The target is an epoxide hydrolase from Pseudomonas.

Target sequence: MSRYAFVSTDVLDIAYLEWNPQGARSAVLLHGWPDSPHAWKDLAESLADAGYRVLAPALRGFAPTRFRDASTPRSGQLAALACDLLAFVDSLALQRPLLVGHDWGGSRGG

Starting nanobody, numbered sequentially along the chain: QVQLVETGGGLVQAGGSLRLSCAASGSTSTVNTMGWFRQAPGKEREFVATINRRDGTTYYADSVKGRFTISRDNGKNMVYLQMHSLKPEDTAIYYCAASRVIDTTLEQDFPYWGQGTQVTVSS

This is the structural model for those sequences.
């Protein structure tokens, strides 16, 4: 069973889904929104059954994640997205999370 | 890094009042949710009250509704728990906690904790 929450960073309120919030080791799914939620659900549940706390953030440019200050200049560049992921990890105080994904540095359509 | 320091605990007779204070320092600008949990001897730590520092939305455990009030002073990085009509069952160590998760009441969402302050309510 997943839950839906927001976490604040310096520039964003990042929306995320979470499974097994009491898991000792965290896994962050890098195939963020708006990709198909069905594929994420199956993977997330498998990792949660294995004991992971699983988090699936929606990074900048993907609803419902939003900028905290509407006047903040916007960038969809790869470097900004990488910084958003690091901010997400830092804001939740995750300790060396497992990163699960295909290639969040490239353009694949997901 | 966020540091939290609680003050205001003590001994009070049943029916009395206490006000707990929590001072936050460090990287507090993105801390959205602050609040209080408590642990009585031999029991698990339980949620008491939280406040959204941005918009002031509050959440309370059923056992304290109508008796406790949480409030904030963002200019001083403080959160307060005003406790009235105290009962012996309120005896516990009270912990201040902070989270960057918005509007949470779930203990696992709070990575930052104070050392706790003892509240003892005598009959």
């Amino acid at each position: 069973m997943s839950r839906y929450a927001f976490v604040s960073t310096d520039v964003l309120d990042i929306a995320y889904l979470e499974w097994n919030p009491q898991g000792a080791r965290s896994a962050v799914l890098l195939h963020g929104w708006p990709d198909s939620p069905h594929a994420w659900k199956d993977l997330a549940e498998s990792l949660a059954d294995a004991g992971y706390r699983v988090l699936a953030p929606a990074l900048r440019g993907f609803a419902p994640t939003r900028f905290r200050d509407a006047s903040t200049p916007r960038s969809g560049q790869l470097a900004a997205l990488a910084c958003d992921l690091l901010a997400f990890v830092d804001s939740l105080a995750l300790q060396r999370p497992l990163l699960v994904g295909h290639d969040w540095g490239g353009s694949r359509g997901g | 890094q966020v540091q939290l320091v609680e003050t205001g605990g003590g001994l009070v007779q049943a029916g009395g009042s206490l006000r707990l204070s929590c001072a936050a320092s460090g990287s507090t600008s993105t801390v959205n949710t602050m609040g209080w949990f408590r642990q009585a001897p031999g029991k698990e730590r339980e949620f008491v009250a939280t406040i959204n520092r941005r918009d002031g939305t509050t959440y309370y455990a059923d056992s304290v509704k109508g008796r406790f009030t949480i409030s904030r002073d963002n200019g001083k990085n403080m959160v307060y728990l005003q406790m009235h009509s105290l009962k012996p069952e309120d005896t516990a160590i009270y912990y201040c906690a902070a989270s960057r998760v918005i509007d949470t009441t779930l203990e696992q969402d709070f990575p930052y904790w104070g050392q706790g302050t003892q509240v003892t309510v005598s009959s």

Every structure and outcome here comes from prediction, and none from an experiment.

The first design is Asp109Gln + Tyr112Ile, both in the binder's CDR3 loop. Asp109 forms a salt bridge with target Arg3, close to the like-charged Glu18, while Tyr112 only grazes target Asp90 and Ala93. The calculation disfavors the pair. Gln109 hydrogen-bonds to target Tyr16 and Glu18, and Ile112 makes no lasting contact. Neutral hydrogen bonds may be a poor trade for the salt bridge.

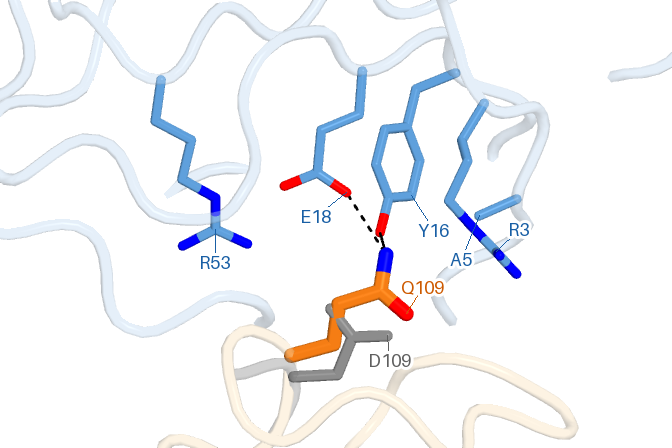
Asp109Gln near target Arg3, Tyr16 and Glu18, with the old side chain gray, the new one orange and target residues blue. Each close-up shows one of several predicted models, with close polar atoms joined by dashes; a bond that most other predictions lack is treated as absent in the text.

Next is Ser29Lys + Arg100Lys. Ser29, in CDR1, brushes target Asp10 and Arg68. Arg100, in CDR3, makes a backbone-to-backbone hydrogen bond with target Ser8 and rests on Ser91. The calculation is essentially indifferent, so the start remains the working design. Lys29 skims Arg68, and Lys100 keeps both contacts, as suits another long, positive side chain.

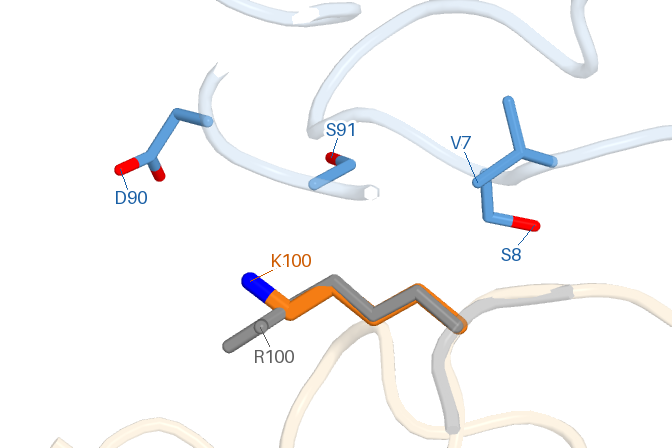
Arg100Lys beside target Val7, Ser8, Asp90 and Ser91.

Arg100Gln + Asp109Thr removes the charges from the residue lying on target Ser8 and Ser91 and from the partner of target Arg3. This design is strongly disfavored. The model cannot place it reliably, so there are no contacts to interpret. Losing the salt bridge may contribute, but the swaps cannot be separated.

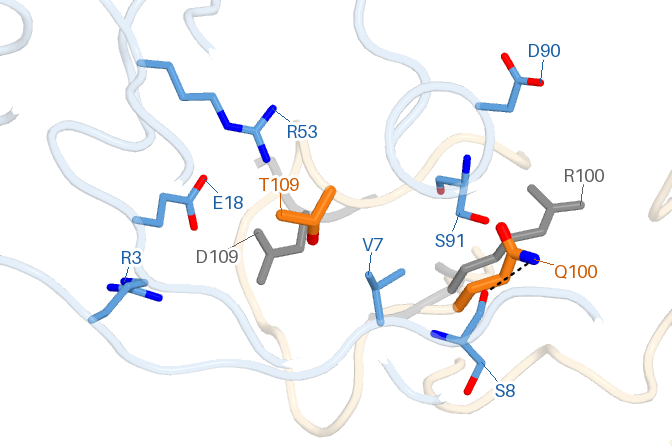
Arg100Gln + Asp109Thr with target Arg3, Ser8, Glu18 and Ser91.

In Arg54Lys + Ile102Leu, CDR2's Arg54 starts with a hydrogen bond to target Ser8 and a salt bridge to Asp13, though it sits near the positive Arg68. CDR3's Ile102 pairs its backbone with target Phe6 and packs against Phe6 and Asp13. The result is disfavored. Lys54 hardly reaches Asp13, and Leu102 holds only Phe6. Both swaps look conservative, yet both loosen contact with Asp13, a plausible cause.

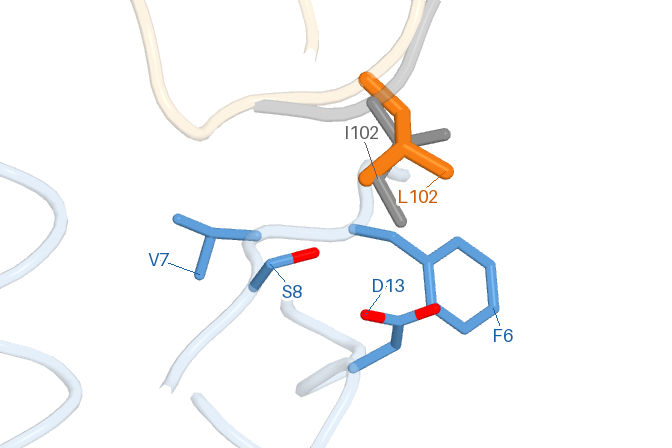
Ile102Leu with target Phe6, Val7, Ser8 and Asp13.

Asp109Gln + Pro111Met again replaces the partner of target Arg3, along with a CDR3 proline resting on target Ala93. The calculation prefers the working design. Gln109 bonds to Tyr16 and Glu18 as before, Met111 shifts onto target Leu92, and binder Thr30 loses its packing on target Ser8 and Asp10. The missing salt bridge is a suspect common to both Gln109 designs.

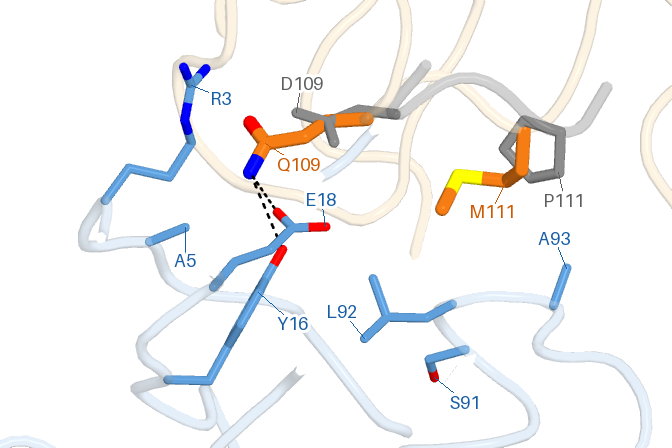
Asp109Gln + Pro111Met with target Arg3, Tyr16, Glu18, Leu92 and Ala93.

Thr30Ile + Ile102Leu alters a CDR1 residue lying against target Ser8, Thr9 and Asp10, and the one lying against target Phe6 and Asp13. It comes out disfavored, despite a new salt bridge from binder Arg100 to target Asp90. Ile30 makes only glancing contacts, and Leu102 again misses Asp13. A greasy side chain may be ill suited to the polar patch facing position 30.

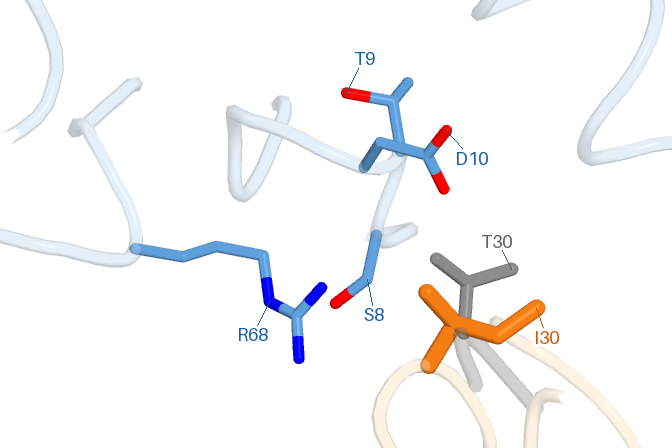
Thr30Ile beside target Ser8, Thr9, Asp10 and Arg68.

Arg54Ser + Ile102Pro changes both residues that touch target Asp13, one of which also pairs with the Phe6 backbone. The calculation disfavors it heavily and finds no dependable binding arrangement. Proline lacks a backbone NH and restricts the chain's shape, so it probably disturbs the pairing. Serine, meanwhile, cannot form a salt bridge.

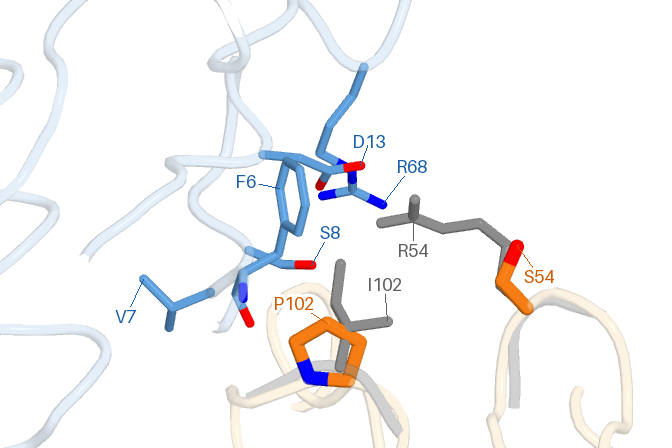
Arg54Ser + Ile102Pro overlaid on the working design's pose, with target Phe6, Ser8, Asp13 and Arg68.

Ile102Pro + Leu106Thr combines that proline, opposite target Phe6, with a swap of the CDR3 leucine that packs against target Arg3. This too is strongly disfavored, and its placement is uncertain. Two such results with different partner swaps cast suspicion on proline, although it is never tested alone.

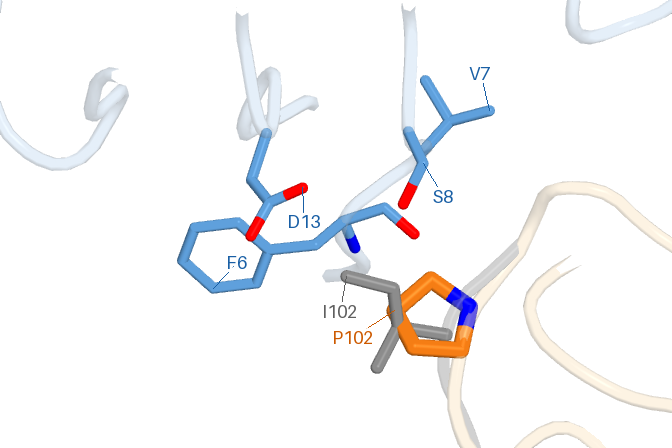
Ile102Pro overlaid on the working design's pose, with target Phe6, Val7, Ser8 and Asp13.

Leu106Tyr + Asp109Phe puts aromatic rings at both positions that contact target Arg3, one through packing and one through charge. It is disfavored by a wide margin, with no trustworthy complex to inspect. The rings may crowd the arginine while leaving it without its acidic partner.

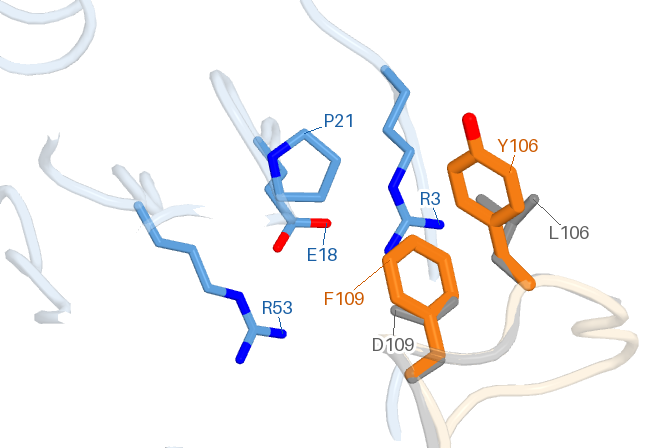
Leu106Tyr + Asp109Phe overlaid on the working design's pose, with target Arg3, Glu18, Pro21 and Arg53.

Thr30Gln + Leu106Phe enlarges the residue on target Ser8, Thr9 and Asp10 and the residue on target Arg3. The calculation disfavors the combination. Gln30 trades its packing for a hydrogen bond to Asp10, Phe106 spreads across target Arg3, Pro21 and Gln22, and binder Asp109 gains a salt bridge to target Arg53. These contacts do not readily explain the decline.

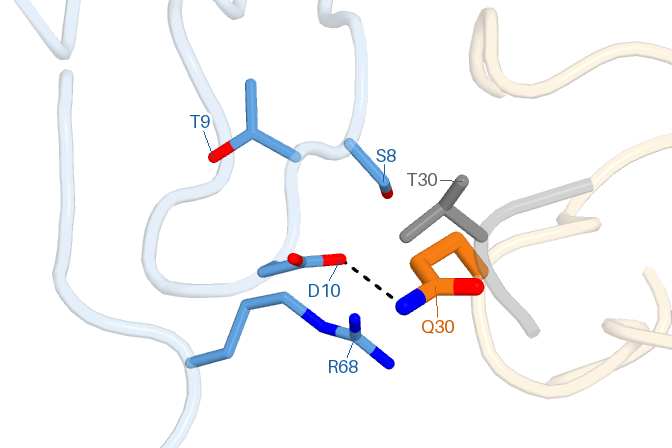
Thr30Gln with target Ser8, Thr9, Asp10 and Arg68.

Arg100Lys + Ile102Tyr changes the two residues whose backbones pair with the target strand, at Ser8 and Phe6 respectively. The calculation favors this pair, and it becomes the working design. Both backbone bonds survive, and Tyr102 packs on target Phe6 and Asp13 while adding a hydrogen bond to Asp13. Elsewhere, binder Asp109 reaches target Arg53, while binder Thr30 and Arg54 lose some contacts. A ring with a polar tip plausibly suits an aromatic neighbor beside an acidic one, though neither swap is isolated.

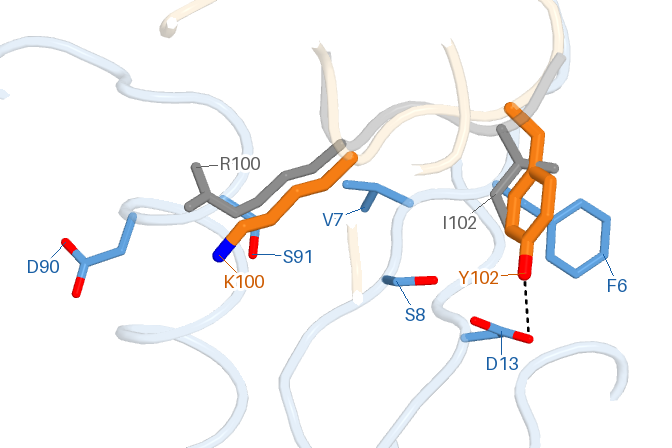
Arg100Lys + Ile102Tyr with target Phe6, Ser8, Asp13 and Ser91.

On this background, Tyr102Thr + Leu106Asn replaces the tyrosine on target Phe6 and Asp13 and the leucine that now covers target Arg3 and Pro21. The design is disfavored. Thr102 retains only the backbone bond, and Asn106 scarcely meets Arg3. Binder Arg54 regains its bonds to target Ser8 and Asp13, but these apparently cannot make up for the lost packing.

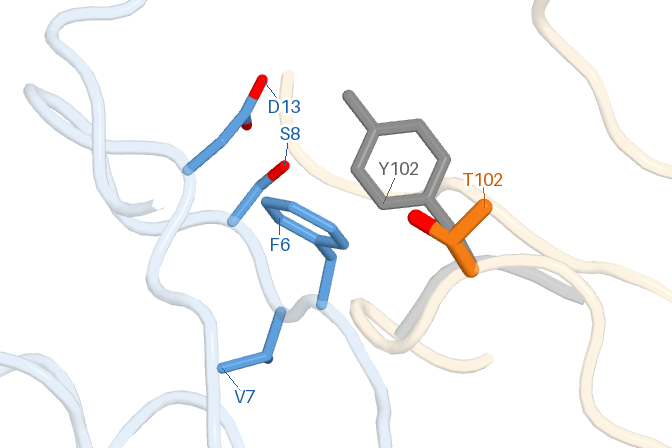
Tyr102Thr with target Phe6, Val7, Ser8 and Asp13.

Gln108Arg + Pro111Ile lies further along CDR3. Gln108 hydrogen-bonds to the backbone of target Pro21 and packs on Pro21 and Arg53, while Pro111 touches target Ala93. Favored by the calculation, both swaps join the working design. Arg108 bonds to the backbones of target Pro21 and Gly23 and still lies against Arg53, despite their like charges. Ile111 covers both target Leu92 and Ala93. Arginine's reach, the wider hydrophobic contact or both could account for the gain.

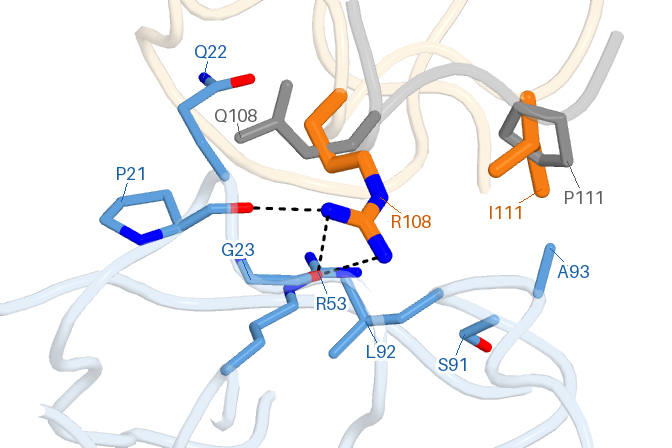
Gln108Arg + Pro111Ile with target Pro21, Gly23, Arg53, Leu92 and Ala93.

Thr30Trp + Lys100Gln changes two neighbors of target Ser8: Thr30 packs against it, and Lys100 pairs with its backbone while resting on target Ser91. The calculation disfavors the change. Trp30 moves onto target Thr9 and Asp10, whereas Gln100 keeps the old contacts and adds a hydrogen bond to the Ser8 backbone. The contacts give no clear cause, though bulk at 30 or lost charge at 100 might matter.

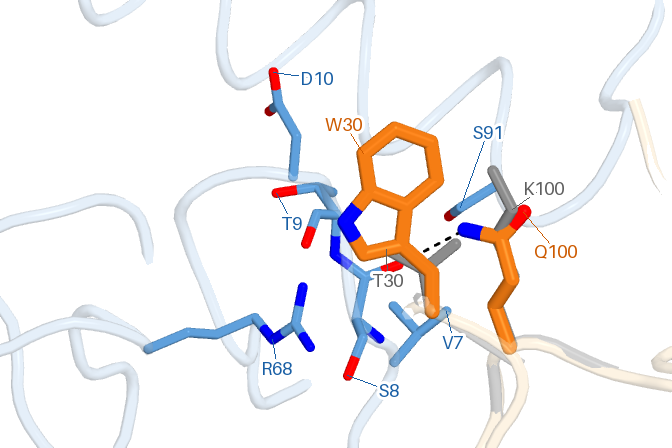
Thr30Trp + Lys100Gln with target Ser8, Thr9, Asp10 and Ser91.

Arg54Tyr + Arg108Asp removes two positive charges that sit near target arginines. Arg54 is close to target Arg68, and Arg108 lies on target Arg53 while bonding to Pro21 and Gly23. The outcome is disfavored. Tyr54 finds no stable partner, and Asp108 merely brushes target Pro21, Arg53 and Leu92. Aspartate is short and cannot donate hydrogen bonds to backbone carbonyls, which may outweigh its complementary charge.

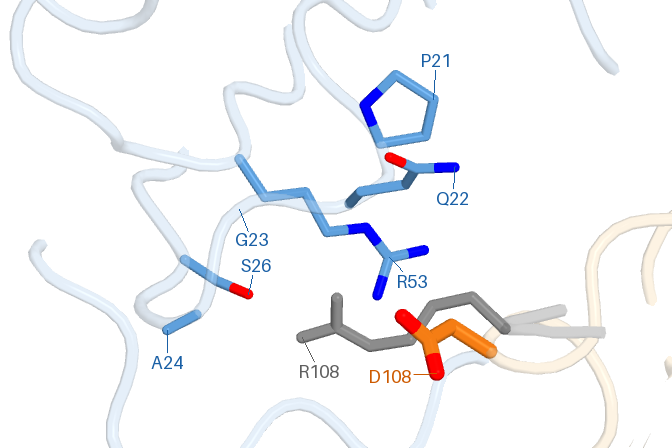
Arg108Asp with target Pro21, Gln22, Gly23 and Arg53.

Val101Phe + Asp109Asn swaps the CDR3 valine that packs on target Val7 and the aspartate that now bridges target Arg3 and Arg53. The calculation strongly disfavors it and yields no reliable pose. A ring may be too large between the two backbone-paired positions, and asparagine gives up the charge. Either could be responsible.

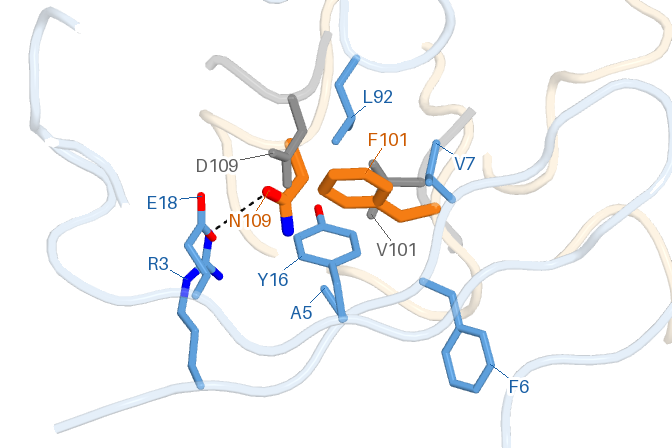
Val101Phe + Asp109Asn with target Arg3, Val7, Tyr16 and Glu18.

The best design overall carries Arg100Lys + Ile102Tyr + Gln108Arg + Pro111Ile. The calculation favors it greatly over the start and models its interface with confidence.

Final sequence: QVQLVETGGGLVQAGGSLRLSCAASGSTSTVNTMGWFRQAPGKEREFVATINRRDGTTYYADSVKGRFTISRDNGKNMVYLQMHSLKPEDTAIYYCAASKVYDTTLERDFIYWGQGTQVTVSS

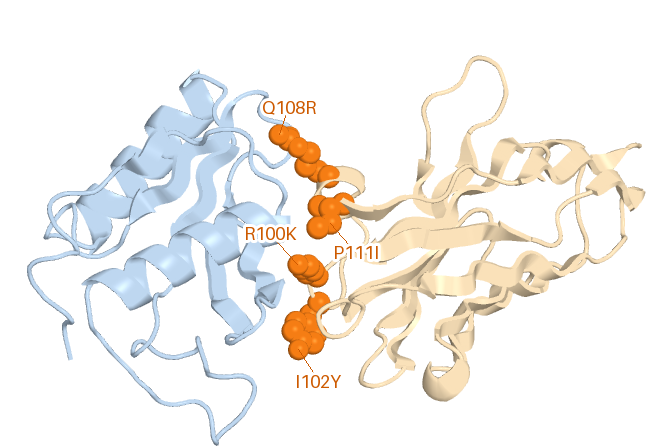
The whole final complex, with the target pale blue, the binder pale orange and side chains that differ from the start as orange spheres.

The predictions favor a binder whose CDR3 lies along the target strand from Phe6 to Ser8, held by backbone hydrogen bonds from positions 100 and 102. The preferred side chains are lysine or arginine at 100, a compact valine at 101 against target Val7, and tyrosine at 102, serving both target Phe6 and Asp13.

Further along the loop, they favor leucine at 106 over target Arg3 and Pro21, and a long hydrogen-bond donor such as arginine at 108 for the target's Pro21 and Gly23 backbone. Aspartate at 109 pairs with target Arg3 and Arg53, and a hydrophobic isoleucine at 111 covers target Leu92 and Ala93. Outside CDR3, the small Thr30 and Asn32 meet target Ser8, and no tested replacement of Arg54 is part of a favored design.

Because the swaps come in pairs, the cautions are inferences. The predictions argue against proline at 102, loss of the negative charge at 109, larger residues at 30 or 101, small polar or aromatic residues at 106, and an acid at 108 chosen on charge alone.